User: The target is an NLPC/P60 domain endopeptidase from unclassified Caudoviricetes, possibly a single domain of it: MIIPYHREKFNCAHYAVGRINEIYGANITIEDGQEWQSSFLPYMRKHFKPIKTPIDNCLVVMTNSSGGLHLGIYDRRHVAHNYSERTGGGSVIMSDMGTIRALYKRVRFYAYSKTV

The starting nanobody is: QVQLQESGGGLVQAGGSLRLSCTTSGFNFRRYVLSWFRQAPGEEREFVGAILVGFNYEYYADSVKGRFTISRDNAKNTFYLQMNSLKTEDTAVYYCAAISLFFLVSRLSESDFYWGQGTQVTVSS

The two are predicted to dock like this:
């Protein structure tokens, strides 16, 4: 079974934040649609610490050539992410880091920090 | 221990409605994909619909879209399948199922779900 990508209600941010909430006991909320793009960065700065070497279950923030953000979760040299296909649709997939680095202009890793 | 149990199956005339219930224990709805499947005699089990609790996101098979709706009552640990405009082709054993949202990848198999035991729905003409 595949649960389809939905731009408004089940996008990359919903998936990644849902994983973080479950793994770390966080309570992060994400708006429907693409509005999370502007509100997530301030939240990220307060609750995540940048790391140079990824660790399993860390947040992966990917930036496309237009400056848009894409989110995923790191797992053993792969990224689990809810990926939108150019042909329409999409789903949660696992992509190796080589593929991720080829698709995105910038890839950054963040560890969740419960500092609040 | 995680448990799911369906109820509400029975006989109904074509064009009628029926509401199935899935009573659960041992898990938190907010962390799971709550689903319905069905299996007609001699056929493979087919997906009917799912709800992602916490995102208010629902997804249905094309064959039931617009006729079936999933809902939930978190206080009772119960989720429902409302079936309207029933057709004889909807005759099947209906199963509720659950899987953690946080382990979903494109390679899911039926063994990854927690399953109910099934309830018979028969739609007569």
């Amino acid at each position: 079974m595949i649960i389809p990508y939905h731009r408004e209600k089940f996008n990359c941010a919903h998936y990644a934040v849902g994983r973080i909430n479950e793994i770390y006991g966080a309570n992060i909320t994400i708006e429907d649609g693409q509005e999370w793009q502007s509100s997530f960065l301030p939240y990220m700065r307060k609750h995540f610490k940048p790391i140079k070497t990824p660790i399993d279950n860390c947040l992966v923030v990917m930036t496309n050539s237009s400056g848009g953000l894409h989110l995923g979760i790191y797992d053993r040299r792969h990224v689990a992410h809810n990926y939108s296909e150019r042909t329409g649709g999409g789903s949660v997939i696992m992509s190796d880091m080589g593929t991720i680095r080829a698709l995105y202009k910038r890839v950054r890793f963040y560890a969740y920090s419960k500092t609040v | 221990q995680v448990q799911l149990q369906e109820s509400g199956g029975g006989l109904v005339q074509a064009g009628g409605s029926l509401r199935l219930s899935c009573t659960t224990s041992g898990f938190n709805f907010r962390r799971y994909v709550l689903s319905w499947f069905r299996q007609a005699p001699g056929e493979e089990r087919e997906f009917v619909g799912a709800i992602l609790v916490g995102f208010n996101y629902e997804y249905y098979a094309d064959s039931v879209k617009g006729r079936f709706t999933i809902s939930r009552d978190n206080a009772k640990n119960t989720f429902y399948l409302q079936m309207n405009s029933l057709k004889t082709e909807d005759t099947a054993v209906y199963y509720c199922a659950a899987i953690s949202l946080f382990f979903l990848v494109s390679r899911l198999s039926e063994s990854d779900f927690y399953w109910g035991q099934g309830t018979q729905v028969t739609v007569s003409s």

Where is the site?

Model: It covers the target's N-terminal loop (Met1 to Phe10), a helix around His14 to Glu22, the following loop (Gly25 to Ile30), and strand residues Ala80 and Val92. All structures and binding outcomes here are computed, not measured. Numbering is sequential along each chain, with no antibody scheme.

User: What does Tyr57Ile in the binder's CDR2 do?

Model: It ranks lower than the start, which remains the current lead. Neither design has a reliable placement on the target, so contacts cannot explain why.

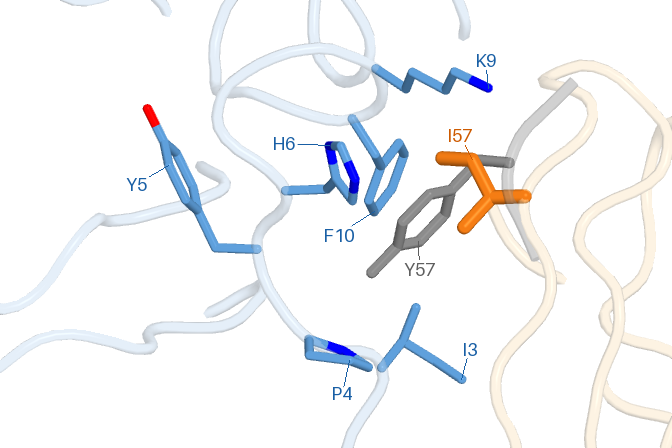
Tyr57Ile, with the old side chain gray, the new one orange, and target residues including Pro4, His6 and Phe10 blue. In every panel, a dashed line is a polar contact in that particular model; the discussion ignores those that don't recur across predictions.

User: And Tyr59Glu, also in CDR2?

Model: Predicted affinity is lower, so Tyr59 stays. Again, the binding geometry is too uncertain to interpret.

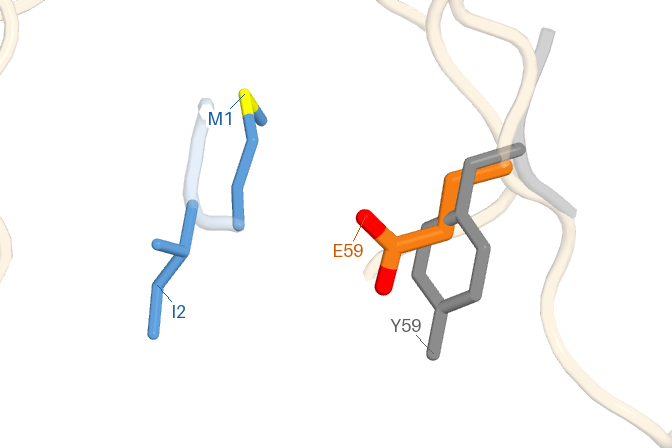
Tyr59Glu near target Met1 and Ile2, with the old binder laid onto the new pose.

User: What about Phe102Arg in CDR3?

Model: It is predicted to boost binding and becomes the current lead. The nanobody now takes a credible position, but Arg102 only grazes target Arg19 and Glu22, so its own contacts hardly explain the gain.

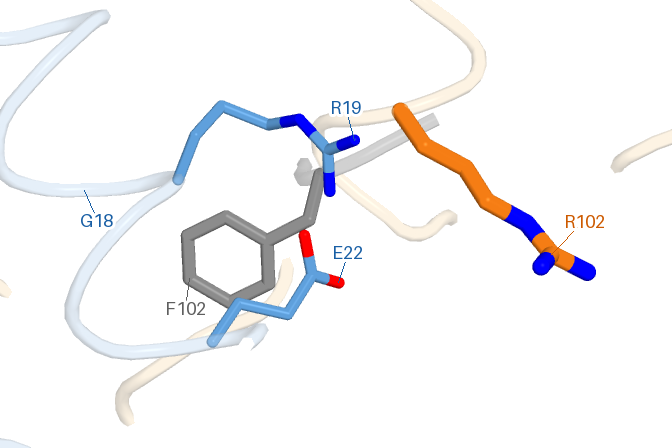
Phe102Arg beside target Gly18, Arg19 and Glu22.

User: How does Gly54Tyr in CDR2 fare?

Model: It ranks about level and is not kept. Glycine has no stable contact, whereas tyrosine lies against target Ile28 and Thr29 and hydrogen-bonds to the Ile28 backbone. Binder Arg31 and Leu101 also gain hydrogen bonds, yet the added contacts bring no net advantage.

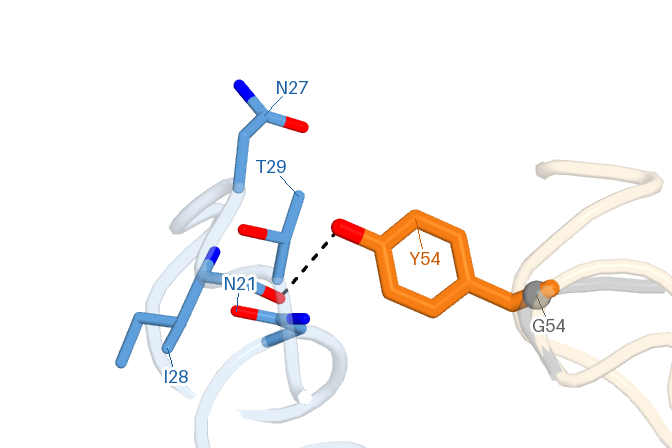
Gly54Tyr with target Asn21, Asn27, Ile28 and Thr29.

User: What happens with Arg102Tyr?

Model: Predicted affinity is essentially unchanged, and Arg102 stays. Tyrosine rests against target Arg19, which arginine only brushes. The earlier gain therefore seems not to require a positive charge.

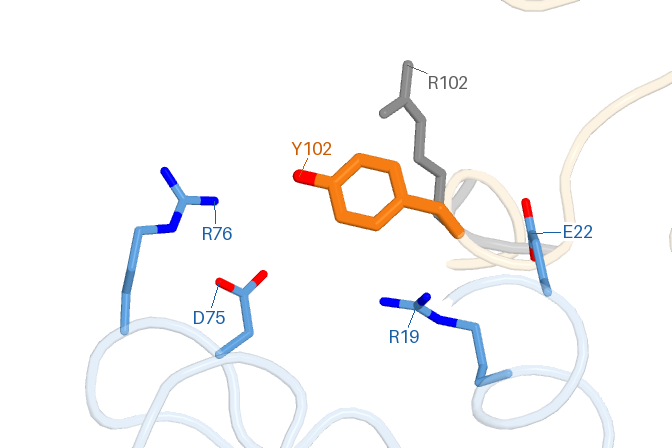
Arg102Tyr near target Arg19, Glu22, Asp75 and Arg76.

User: And Ser100Asn/Val105Trp in CDR3?

Model: The calculation disfavors the pair, so both are dropped. Asn100 loses serine's hydrogen bond to target Glu22. Val105 touches target Val92 and Met94, while tryptophan trades Val92 for Arg19 and Ala80. Binder Arg31 also loses contacts with target Asn21, Gly25 and Ala26. The bulky ring may shift the binder, but this round cannot separate the mutations.

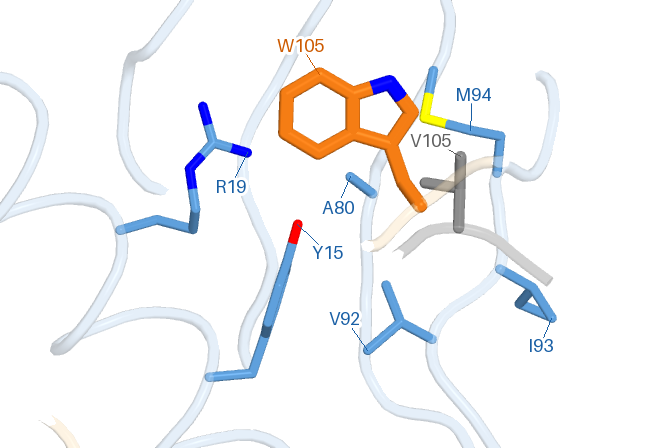
Val105Trp among target Arg19, Ala80, Val92 and Met94.

User: What does Tyr57Ala do?

Model: It is predicted to diminish binding. In the current lead, Tyr57 hydrogen-bonds to the backbone of target Pro4 and nestles against His6, Lys9 and Phe10. Alanine gives no dependable pose, plausibly because a methyl group replaces neither ring nor hydroxyl. Tyr57 stays.

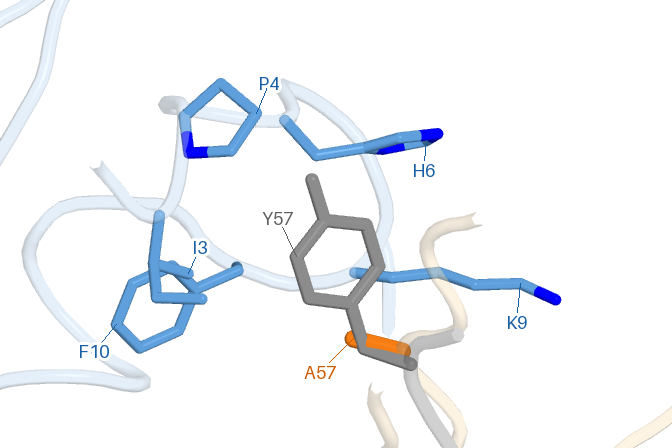
Tyr57Ala with target Pro4, His6, Lys9 and Phe10.

User: How about Leu52Ser in CDR2?

Model: It ranks far lower and is discarded. Leucine sits against target Phe10, and with serine the placement becomes uncertain. That aromatic ring probably needs a nonpolar partner.

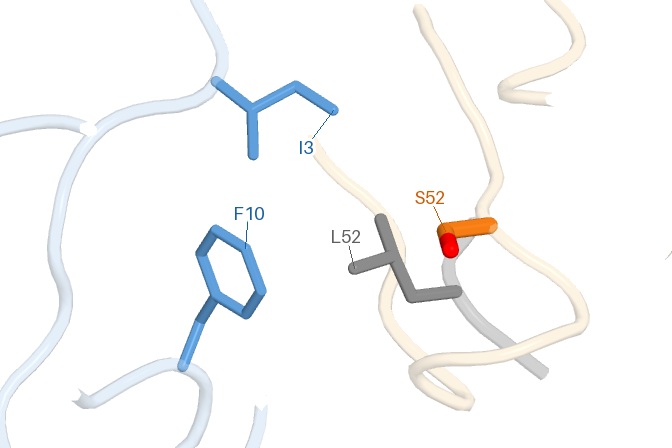
Leu52Ser beside target Ile3 and Phe10.

User: And Asn56Phe in the same loop?

Model: Predicted affinity is lower, so Asn56 remains. Both side chains merely skim target Lys9, leaving the drop unexplained.

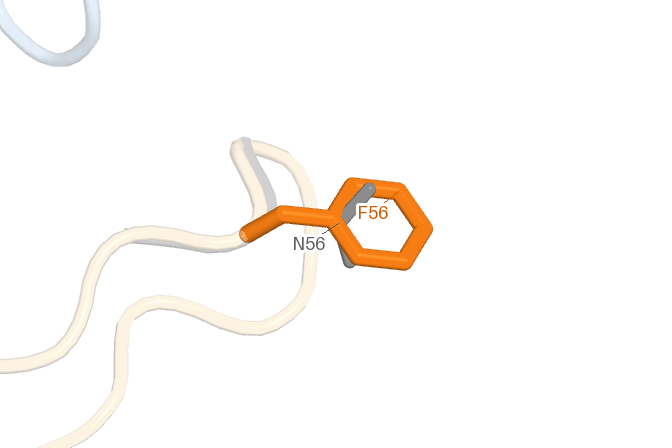
Asn56Phe, with no target residue close enough to draw.

User: What comes of Ser100Gly?

Model: The calculation favors it, making it the current lead. Serine's hydrogen bond to target Glu22 disappears, but the backbones of binder Leu101 and Arg102 now bond to that glutamate. Binder Arg31 also gains a bond to the backbone of target Gly25. Glycine's flexibility may let CDR3 turn its amides toward the carboxylate.

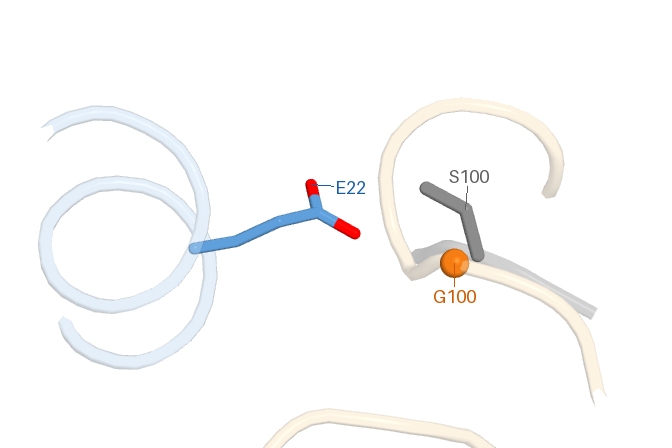
Ser100Gly next to target Glu22.

User: What about Leu108Ala in CDR3?

Model: It ranks higher and is carried forward. Leucine touches target Met1, while alanine has no lasting contact, so the contacts offer no clear reason for the gain.

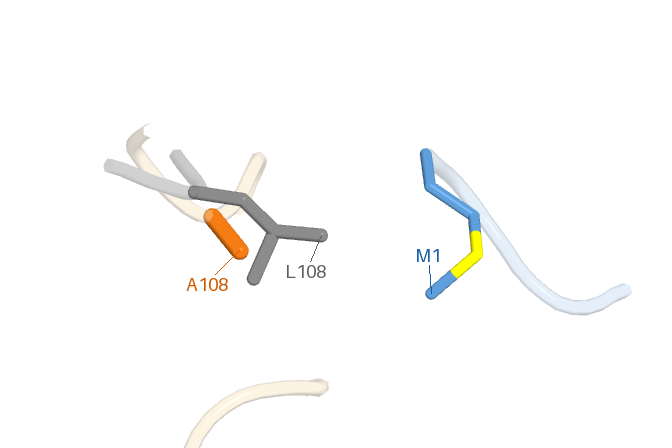
Leu108Ala near target Met1.

User: How does Tyr59His fare?

Model: The ranking hardly moves, and Tyr59 is retained. Either ring lies against target Pro4, suggesting that both supply the flat face that suits proline.

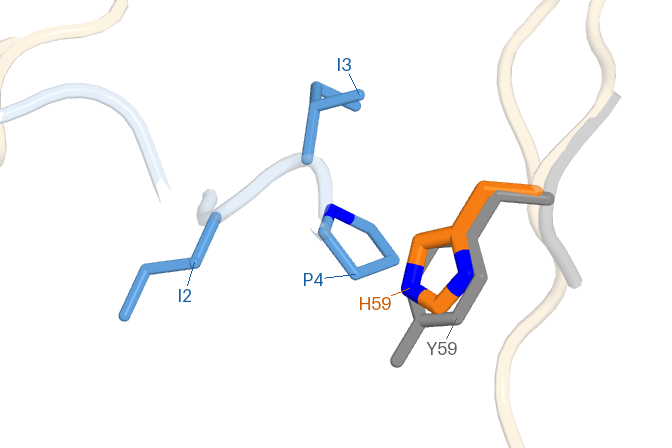
Tyr59His with target Ile2, Ile3 and Pro4.

User: And Arg31Tyr/Ala50Trp, in CDR1 and CDR2?

Model: Together they are predicted to diminish binding, and neither is kept. Arg31 hydrogen-bonds to target Asn27 and the backbones of Gly25 and Ala26, whereas tyrosine bonds to Asn21 and the Ile28 backbone. Ala50 scarcely reaches target Met1 and Ile3. Tryptophan covers both, plus Pro4, but binder Phe47 and Tyr59 lose their contacts with Met1 and Pro4. Despite gains elsewhere, the exchange appears costly, and either mutation could be responsible.

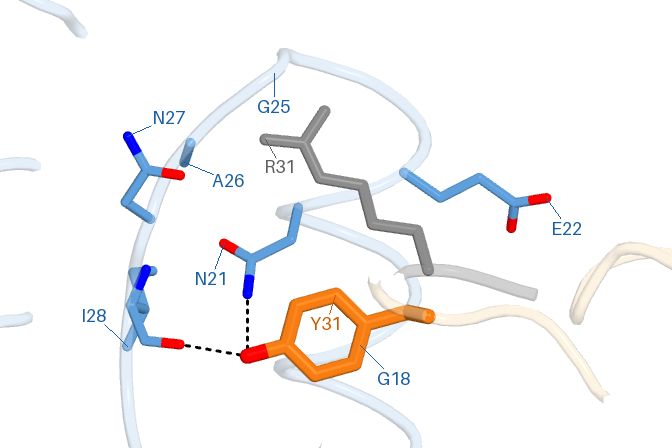
Arg31Tyr among target Asn21, Gly25, Ala26, Asn27 and Ile28.

User: What does Phe113Leu in CDR3 do?

Model: Predicted affinity is far lower, so Phe113 stays. Its ring presses against target Met1, a contact leucine fails to hold, although binder Ile99 now meets that residue. Methionine pairs well with aromatic rings, which may be why another hydrophobic side chain falls short.

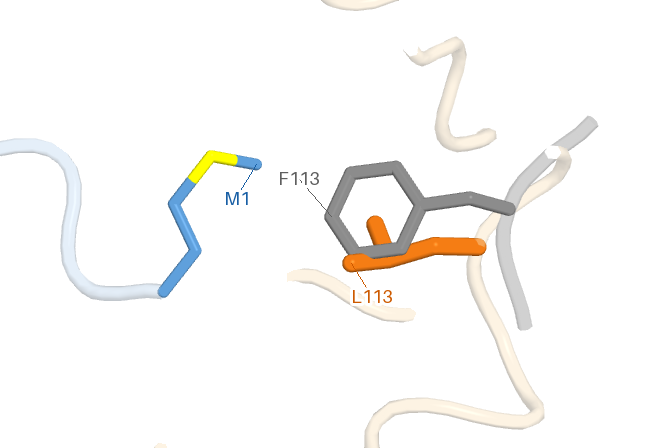
Phe113Leu beside target Met1.

User: And Ala108Tyr?

Model: It comes out about even, leaving Ala108 in place. Tyrosine restores contact with target Met1, and binder Arg102 gains a salt bridge to target Glu22. Since a large ring does as well as alanine, size alone cannot explain leucine's lower rank.

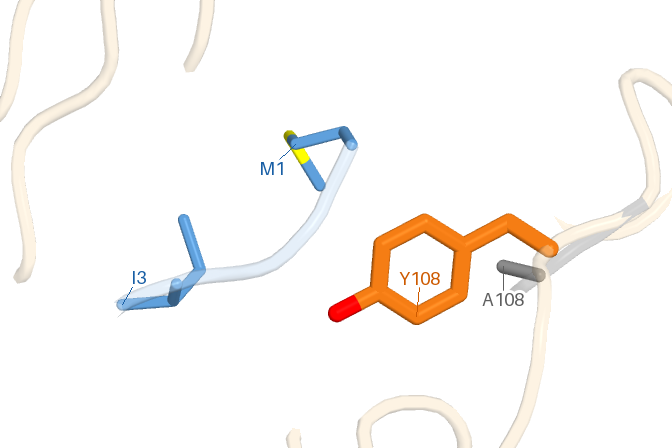
Ala108Tyr near target Met1 and Ile3.

User: What happens with Leu52Val/Gly54Tyr?

Model: The pair is predicted to boost binding and becomes the current lead. Valine preserves leucine's contact with target Phe10. Where glycine had no partner, Tyr54 leans on target Ile28 and hydrogen-bonds to the Asn27 and Ile28 backbones. Binder Phe55 also reaches target Gly18, and binder Leu104 reaches Phe10. Gly54Tyr alone is neutral on an earlier lead and Leu52Val is never tried alone, so neither gets sole credit.

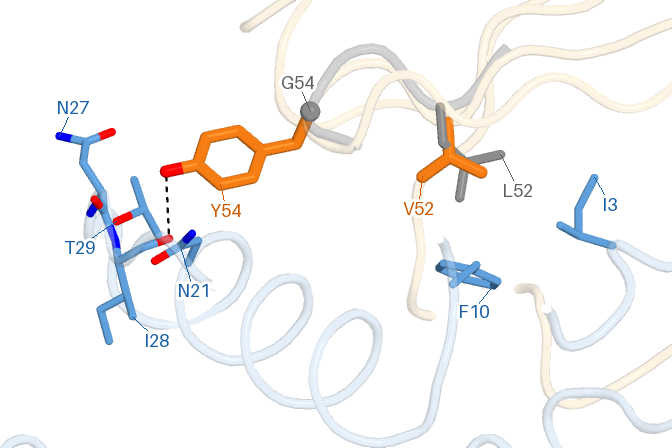
Leu52Val/Gly54Tyr with target Phe10, Asn27 and Ile28.

User: How about Val52Asp?

Model: The calculation strongly disfavors it, and Val52 stays. Valine contacts target Phe10, while aspartate leaves no trustworthy pose. Burying a charge is costly, and this result, like serine's, suggests the position needs a hydrophobic side chain.

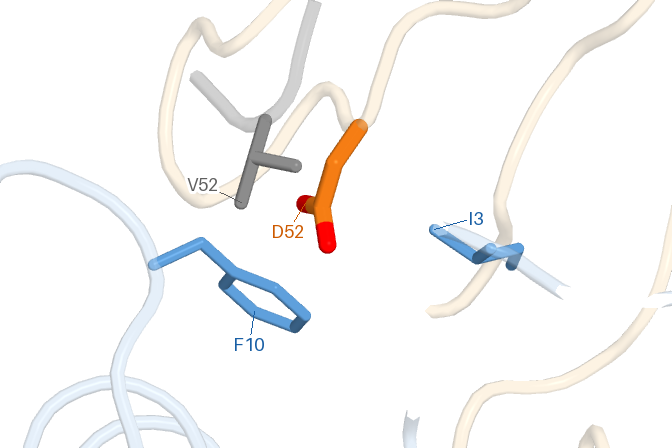
Val52Asp beside target Ile3 and Phe10.

User: And Arg31Asn?

Model: It ranks far lower, so Arg31 is retained. Arginine hydrogen-bonds to target Asn27 and the backbones of Asn21, Gly25 and Ala26. Asparagine only rests against target Glu22, probably being too short to span that network. Binder Leu104 also loses its contact with target Phe10.

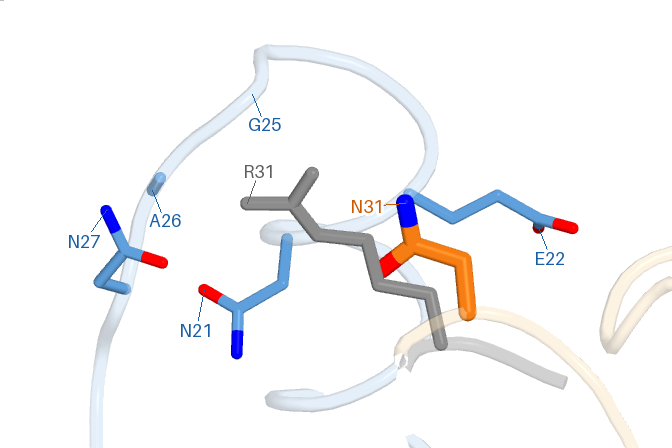
Arg31Asn among target Asn21, Glu22, Gly25, Ala26 and Asn27.

User: Which design is best overall?

Model: The one carrying Leu52Val/Gly54Tyr/Ser100Gly/Phe102Arg/Leu108Ala, which ranks far higher than the start and has a confidently predicted interface: QVQLQESGGGLVQAGGSLRLSCTTSGFNFRRYVLSWFRQAPGEEREFVGAIVVYFNYEYYADSVKGRFTISRDNAKNTFYLQMNSLKTEDTAVYYCAAIGLRFLVSRASESDFYWGQGTQVTVSS

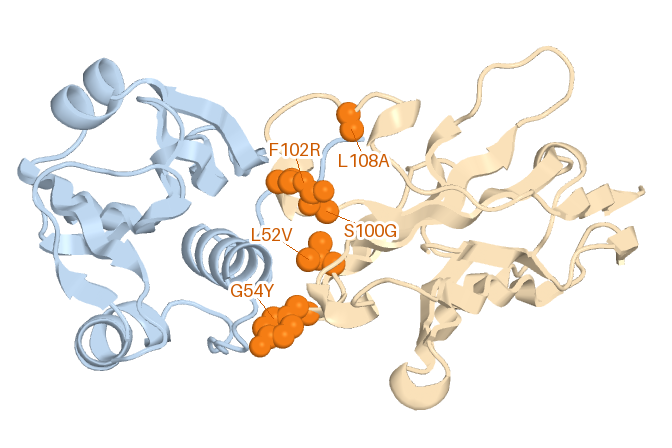
The whole final complex, with the target pale blue, the binder pale orange, and side chains that differ from the start as orange spheres.

User: What does this target want from a binder?

Model: The predictions favor nonpolar cover for the target's N-terminal loop: an aliphatic residue at binder position 52 against Phe10, phenylalanine at 113 against Met1, tyrosine at 57 bonding to the Pro4 backbone, and a ring at 59 against Pro4. Binder Phe47, Phe55, Leu104 and Val105 extend this surface, though none is tested alone.

Along the helix and following loop, they favor hydrogen bonds: a long arginine at 31 reaching the target backbone, and glycine at 100, with the neighboring backbone engaging target Glu22. Tyr54 is favored in combination with Val52. Position 102 accepts arginine or tyrosine, and 108 alanine or tyrosine.

They disfavor polar or charged residues at 52, asparagine at 31, loss of the ring at 57, 59 or 113, phenylalanine at 56 or 102, and leucine at 108. Both pairs that introduce tryptophan also rank lower, so added bulk and new contacts are no guarantee of higher predicted affinity.